Engineer: The target is an HNH domain-containing protein from Candidatus Daviesbacteria, possibly just one domain of it.

Target sequence: MAYKDKYDPRYRAARMRWYYANKSKHLEISNKIGHQKKDYLNRLKENPCVDCGKNFPFYVMDFDHRERNTKKFNVGRMIHEGWDRIKIEIEKCDVVCANCHRIRTFKGMAH

Starting minibinder: SEERRRILEELKEELKRIVRRRFPSPEDREVVNGFIEMIDAAEDFTELNFAVEFIISQYGDNGSFKDFMKKVEELLD

Folding the sequences together gives this model.
Amino acid sequence: MAYKDKYDPRYRAARMRWYYANKSKHLEISNKIGHQKKDYLNRLKENPCVDCGKNFPFYVMDFDHRERNTKKFNVGRMIHEGWDRIKIEIEKCDVVCANCHRIRTFKGMAH
Amino acid sequence: SEERRRILEELKEELKRIVRRRFPSPEDREVVNGFIEMIDAAEDFTELNFAVEFIISQYGDNGSFKDFMKKVEELLD
């Protein structure tokens, strides 16, 4: 085995060469997976805001971490993470509307 | 060699079976087809393991993918 460390630059270079050698196939599958992740996350946003109880379109809703110190990655980048990591991170979040999220953020600057 | 090519094709079929068992739902059909195409495109054992690593990066390992990778790694030169 030539590459045992995933952080080895040679391993990463070989993986990138492989990815780009078959780019159209890899891009197609990556887009399908990303779309599925986006649909899953958007469906979670179809629930009422946890704070105000009102219903809004999914694009008004945010995932907000209940405890900042448990955050592993930004919610806006979730579709780039593996499914297991997404599901773990989502469990740390409340779904709140943009207004309530902004209110939480202002009050959270005090804690 | 022709023997290594034969072994590669047998490993591809084994990996496809593992993928189909892991993702049995019709909702996953397009993703499974994409994985199958990626597996078929592998030209050697190293590329086959890159395909497995891609699957793991997206869906995690149910035990079978890492076990398969170890079998393939024993054949690497």

Analyst: All structures and binding effects here are computed, not measured.

Engineer: With the starting binder as the baseline, what do the swaps F54K and K71R do?

Analyst: They are predicted to be very harmful, so the baseline stays. The binder's Phe54 lies against the target's Ile29 and Ile33, while position 71 has no lasting contact. The new design has no reliable placement, plausibly because lysine brings a charge to a greasy patch.

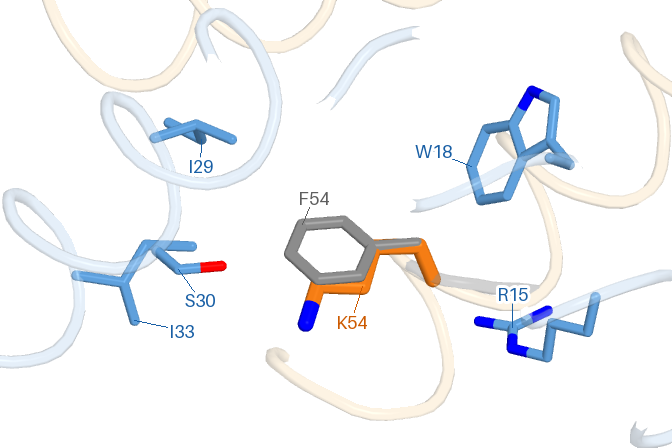
F54K laid onto the baseline pose near the target's Trp18, Ile29 and Ile33, with the old side chain gray, the new one orange and target residues blue. In every panel, a dashed line is a polar contact in that particular model; the text follows the consensus of the predictions, so the two can differ.

Engineer: What about Q58Y with L76A?

Analyst: That pair is predicted to be harmful. The binder's Gln58 touches the target's Ile33, hydrogen-bonds to Lys37 and pairs backbones with Trp83. Tyrosine, perhaps too bulky there, instead meets the target's Leu27, Ser30, Asn31 and His80 as the binder moves. Ala76 only grazes the target's Ala2.

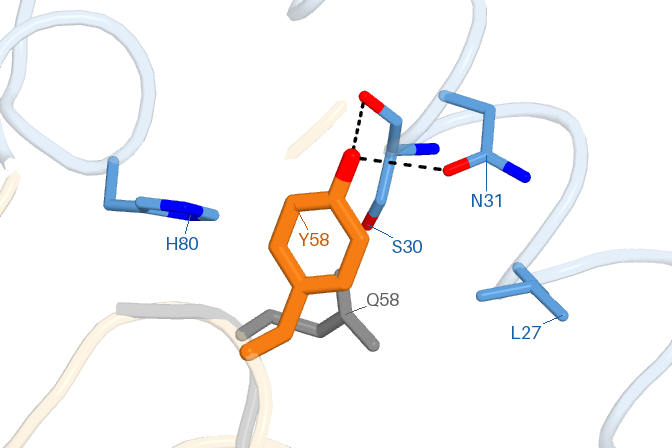
Q58Y with the target's Leu27, Ser30, Asn31 and His80, the old binder laid onto the new pose.

Engineer: And V31E with Q58E?

Analyst: Also harmful, by prediction. The binder's Val31 rests on the target's Ile29 and Ile33. In a different pose, Glu31 keeps Ile33 and hydrogen-bonds to the target's Ser30, but Glu58 loses all the glutamine's partners. Charges may suit these isoleucines poorly.

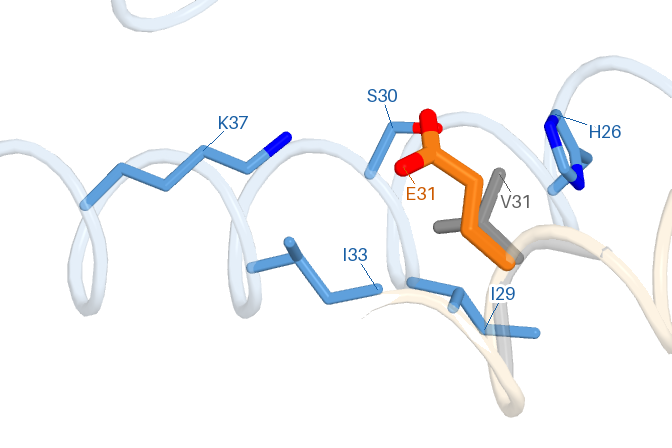
V31E near the target's Ile29, Ser30 and Ile33, the old binder laid onto the new pose.

Engineer: How do F54S and Q58A fare?

Analyst: The prediction is harmful, with no dependable bound arrangement. Serine probably cannot cover the target's Ile29 and Ile33 as the ring does, and alanine has no side-chain hydrogen bond to offer Lys37. Either loss could be responsible.

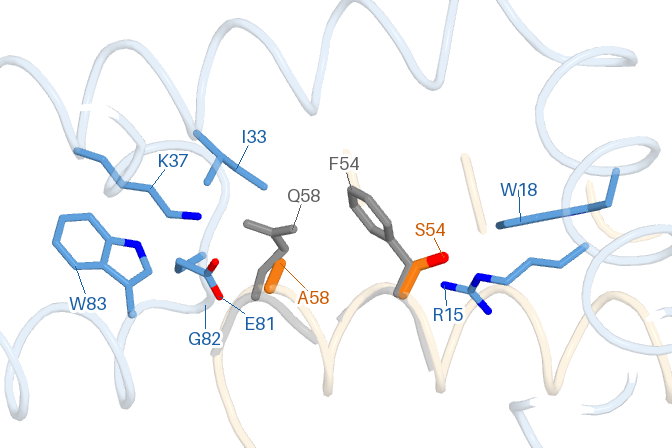
Q58A and F54S laid onto the baseline pose near the target's Ile33, Lys37 and Trp83.

Engineer: Next is E53Y with S57V.

Analyst: This design is predicted to be harmful. The binder's Glu53 forms a salt bridge with the target's Arg15 and a hydrogen bond with Tyr11, while Ser57 brushes Gly82. Neither replacement keeps a contact, and the binder slides, pulling its Phe35 off both isoleucines. Losing the charge pair is a plausible cause.

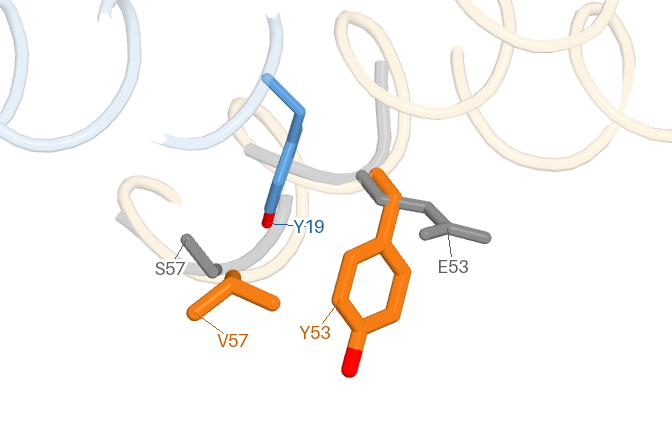
E53Y and S57V with the target's Tyr19, the old binder laid onto the new pose.

Engineer: What happens with E47L and A51K?

Analyst: They come out as very harmful, and the model cannot settle on a complex. The binder's Glu47 leans on the target's Trp18, which Ala51 just reaches. A long, charged lysine may not fit where alanine does, though leucine could share the blame.

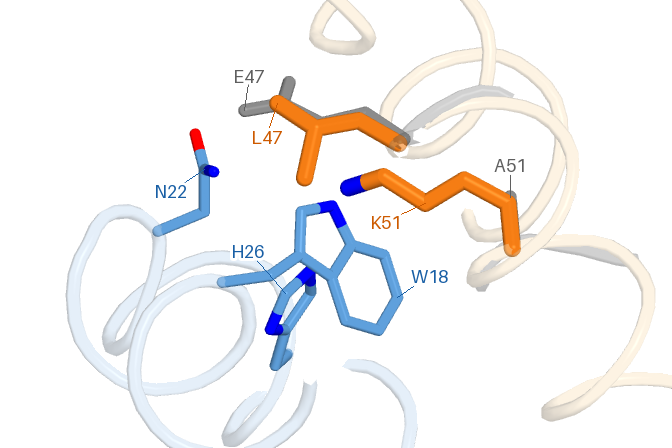
E47L and A51K laid onto the baseline pose near the target's Trp18, Asn22 and His26.

Engineer: And F50M with L76M?

Analyst: These are predicted to be harmful, again without a trustworthy pose. The binder's Phe50 nestles among the target's Tyr11, Ala14, Arg15 and Trp18, whereas Leu76 has no regular partner. Flexible methionine probably fills that site less well than a flat ring.

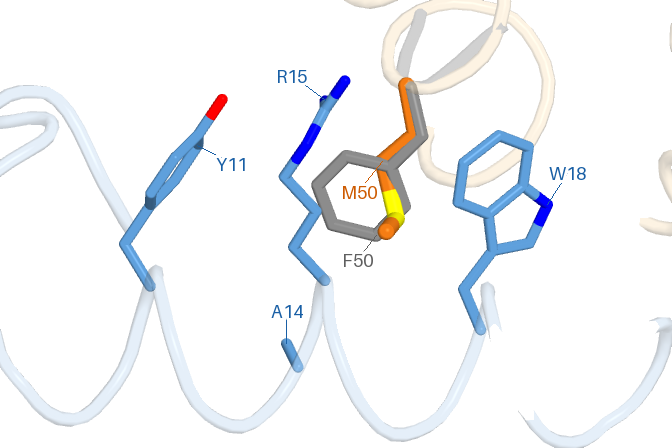
F50M laid onto the baseline pose among the target's Tyr11, Ala14, Arg15 and Trp18.

Engineer: What about Q58H with D61S?

Analyst: The pair is predicted to be helpful and becomes the baseline. His58 keeps the glutamine's contacts with the target's Ile33, Lys37 and Trp83, and loop position 61 stays out of contact. Elsewhere, the binder's Glu37 trades a repulsion from the target's Glu28 for a salt bridge with Lys25. That may help, but neither swap's own contacts explain the gain.

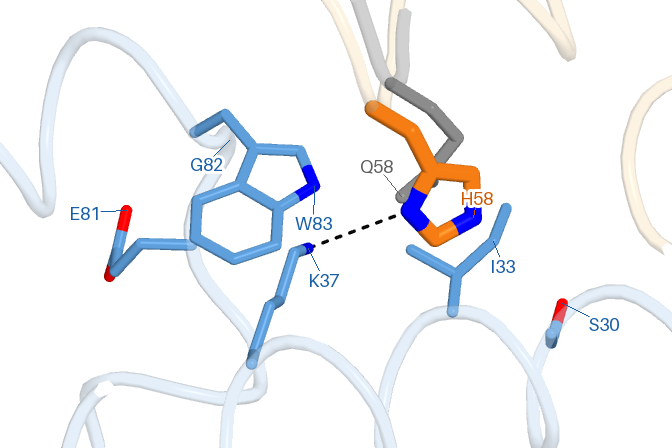
Q58H beside the target's Ile33, Lys37 and Trp83.

Engineer: On that baseline, how do V31I and F45V do?

Analyst: They are predicted to be helpful, and both carry forward. Like the valine, the binder's Ile31 lies against the target's Lys32 and Ile33, perhaps more snugly with its extra carbon. Position 45 makes no consistent contact either way, but its neighbors Asp44 and Thr46 now reach the target's Met1 and Ala2. Either swap could contribute.

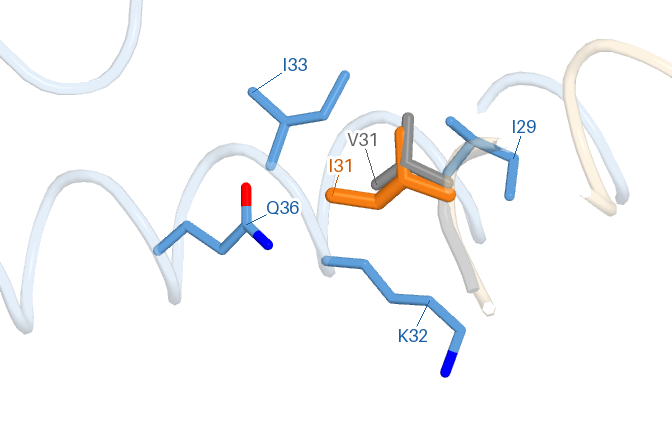
V31I near the target's Ile29, Lys32, Ile33 and Gln36.

Engineer: Then E27D with E47Q?

Analyst: Harmless is the prediction, with about no change, so neither is kept. The binder's position 27 still skims the target's Gln36, and Gln47 rests on Trp18 as the glutamate does. That contact apparently needs no charge.

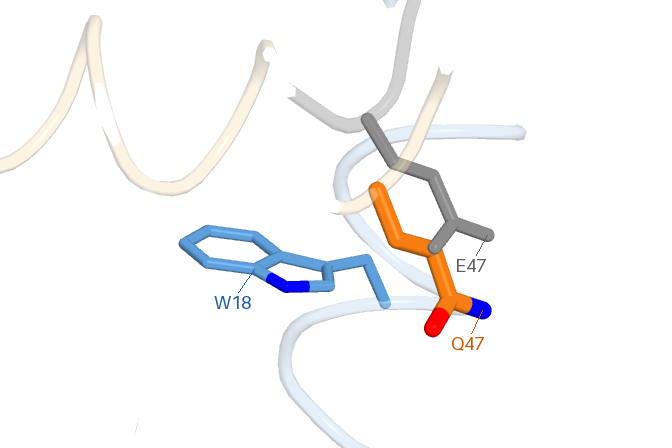
E47Q beside the target's Trp18.

Engineer: What do E30I and F35W bring?

Analyst: A change predicted to be harmful. On the binder, Ile30 touches the target's Ile29 but cannot keep the glutamate's salt bridge to Lys32. Trp35 leaves the phenylalanine's place on Ile29 and Ile33 and hydrogen-bonds to the target's His26 as the binder shifts. Lost charge and added bulk may both matter.

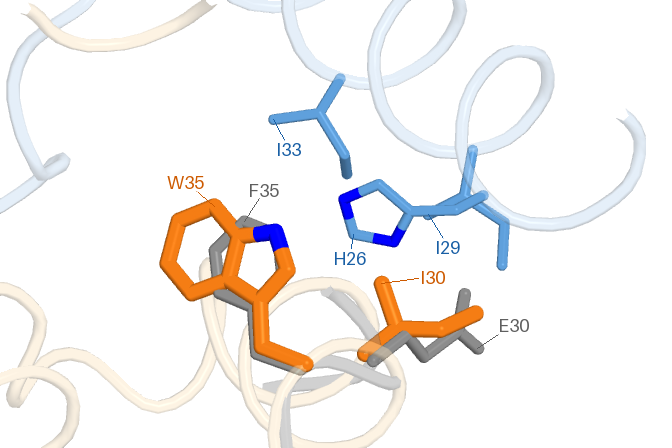
E30I and F35W near the target's His26, Ile29 and Ile33, the old binder laid onto the new pose.

Engineer: How about I31D with F35Y?

Analyst: That is predicted to be very harmful. In a displaced pose, the binder's Asp31 loses the target's Lys32 and hydrogen-bonds to Ser30, while Tyr35 leaves the isoleucines for His26. The new hydrogen bonds seem a poor exchange for nonpolar packing.

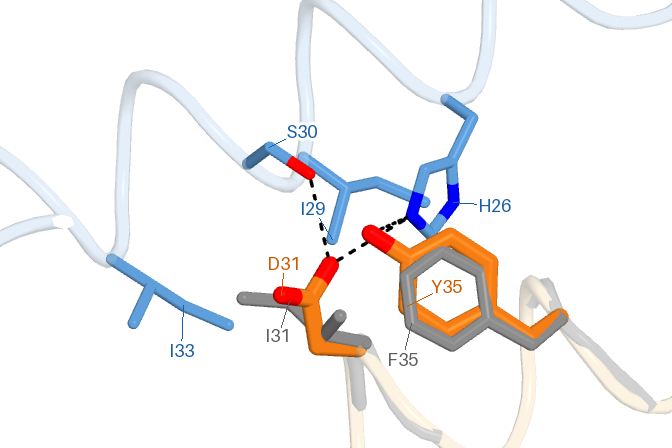
I31D and F35Y near the target's His26, Ile29, Ser30 and Ile33, the old binder laid onto the new pose.

Engineer: And H58Q with Y59I?

Analyst: Very harmful, the prediction says. The binder's Tyr59 lies against the target's Ile33 and Trp83, whereas Ile59 only brushes Gly82, Trp83 and Asp84. Gln58 loses the backbone pairing with Trp83. Since glutamine makes that pairing in the starting binder, the missing ring is the likelier culprit.

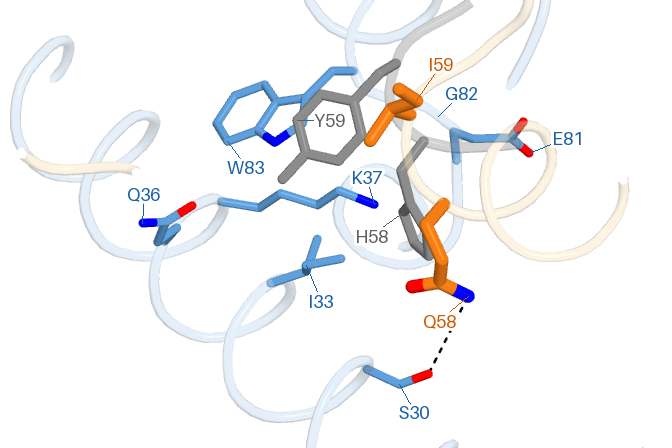
H58Q and Y59I near the target's Ile33, Lys37 and Trp83.

Engineer: What about S57G with E73F?

Analyst: They are predicted to be harmful. The binder's position 57 still grazes the target's Gly82, and Phe73 gains a contact with Lys4 that the glutamate lacks, though Ile31 loses the target's Ile33. The contacts give no clear explanation, but glycine may loosen the helix.

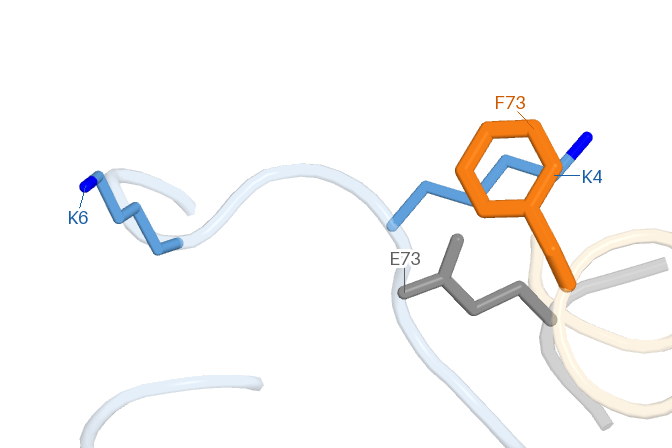
E73F near the target's Lys4 and Lys6.

Engineer: Next, D28N with L76F.

Analyst: This design is predicted to be helpful and takes over as the baseline. The binder's Asn28 keeps the aspartate's hydrogen bond to the target's Gln36. Leu76 by now touches the target's Ala2 and Lys4, and phenylalanine does too, while the binder's Val45 and Thr46 gain contacts with Ala2 and Tyr3. The ring may cover this end of the target better, though neither swap appears alone.

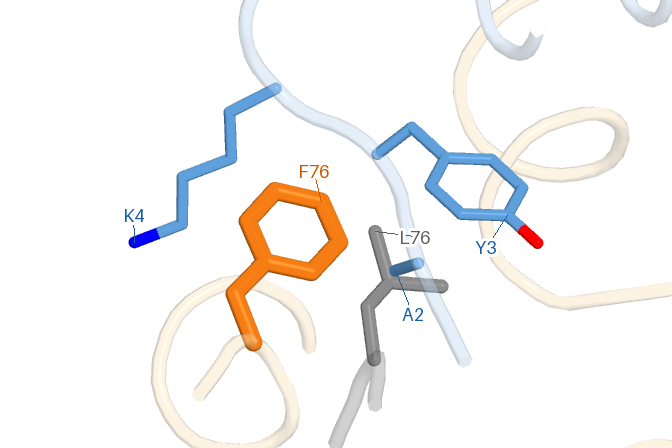
L76F near the target's Ala2, Tyr3 and Lys4.

Engineer: From there, what do F35Y and E53P do?

Analyst: They are predicted to be very harmful. The binder's Tyr35 keeps the target's Ile29 but loses Ile33, and Pro53 gives up the salt bridge to Arg15. Proline also lacks the backbone hydrogen a helix needs, so it may distort this one.

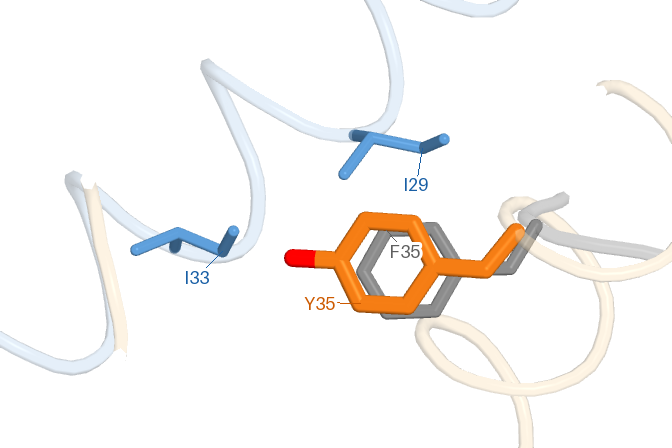
F35Y beside the target's Ile29 and Ile33.

Engineer: And V45H with Y59I?

Analyst: The predicted effect is very harmful. The binder's His45 exchanges the valine's contact with the target's Ala2 for a hydrogen bond to the Met1 backbone. Ile59 makes backbone bonds with the target's Trp83 and Asp84 but loses the ring's packing, and neighboring His58 lets go of Lys37. Backbone bonds apparently do not compensate.

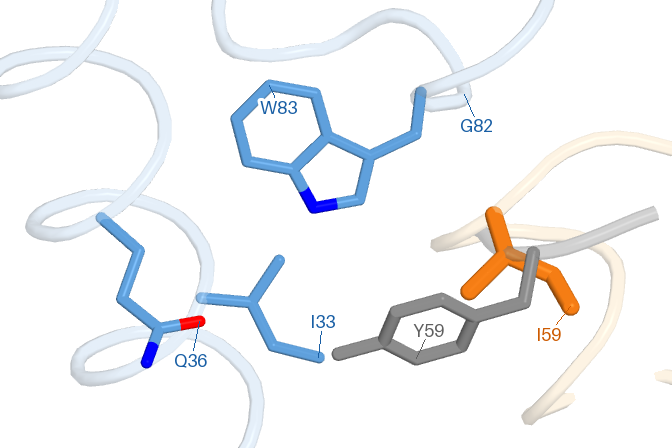
Y59I near the target's Ile33, Gln36, Gly82 and Trp83.

Engineer: What if Y59I comes with G34L?

Analyst: That too is predicted to be very harmful. Where the binder's Gly34 hardly reaches the target, leucine presses against Glu28, Ile29 and Lys32, but the binder's Met38 loses Asn22, Lys25 and Ile29, suggesting crowding. Ile59 only skims the target's Trp83 and Asp84, and as a swap shared with other very harmful designs, it could account for much of the drop.

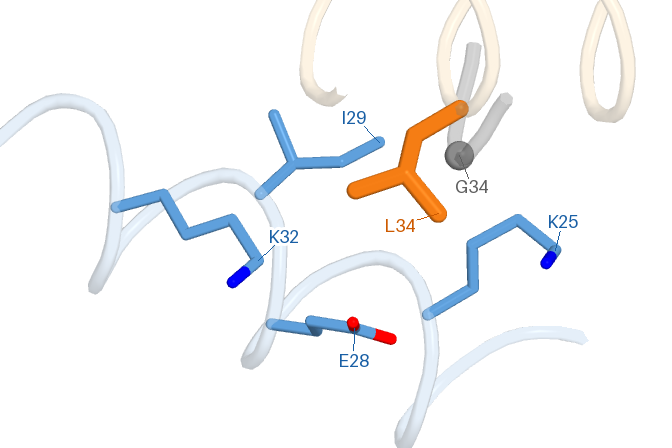
G34L near the target's Lys25, Glu28, Ile29 and Lys32.

Engineer: How do E27T and Y59E fare?

Analyst: They are predicted to be very harmful, so the baseline stands. The binder's Thr27 gains a backbone hydrogen bond to the target's Gln36, but Glu59 makes only glancing contact with Ile33, Trp83 and Asp84, and His58 again loses Lys37. Glutamate, like isoleucine, seems unable to replace the ring.

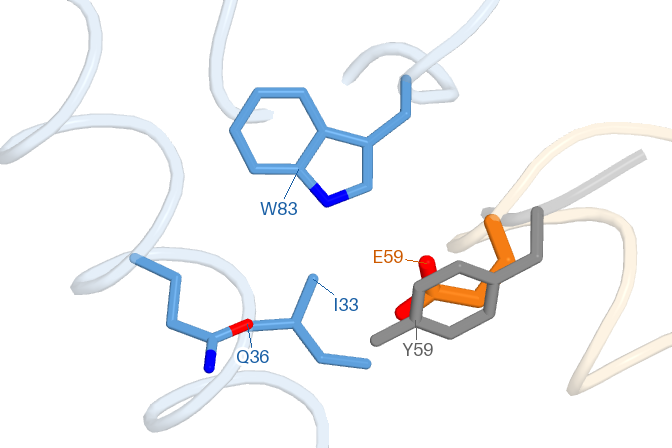
Y59E near the target's Ile33, Gln36 and Trp83.

Engineer: Which design is best overall?

Analyst: The one carrying D28N, V31I, F45V, Q58H, D61S and L76F. It is predicted to be far better than the start, with a confidently modelled interface.

Final sequence: SEERRRILEELKEELKRIVRRRFPSPENREIVNGFIEMIDAAEDVTELNFAVEFIISHYGSNGSFKDFMKKVEELFD

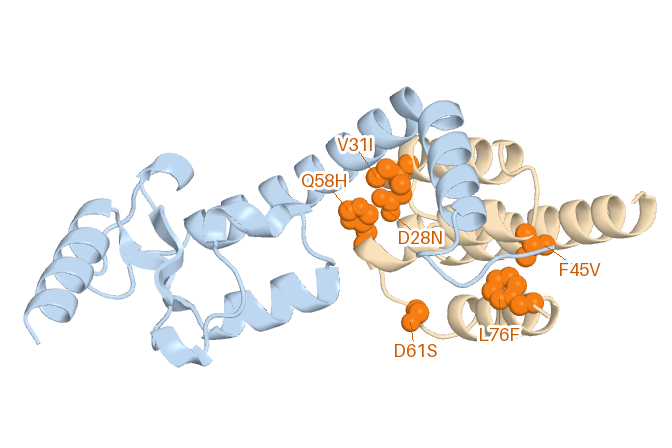
The whole final complex, with the target pale blue, the binder pale orange and side chains that differ from the start as orange spheres.

Engineer: So what does this target want from a binder?

Analyst: The predictions favor a nonpolar core spread over two binder helices. Ile31, Phe35, Met38 and Phe54 cover the target's helical face around Ile29 and Ile33, Phe50 sits between its Tyr11 and Trp18, and Tyr59 meets its Ile33 and Trp83. Beside that tyrosine, they favor a medium-sized polar residue, His58, that reaches the target's Lys37. At the edges, the binder's Val45 and Phe76 cover the target's N-terminus, Asn28 hydrogen-bonds to its Gln36, and Glu30, Glu37 and Glu53 pair with its Lys32, Lys25 and Arg15.

Because the swaps come in pairs, the cautions are inferences. The predictions disfavor losing the rings at binder positions 50, 54 and 59, replacing Phe35 with tyrosine or tryptophan, and putting charges at 31 or 54. They also argue against bulk at 34 or 51, proline or glycine within the helix that carries Phe54, and trading nonpolar packing for extra hydrogen bonds.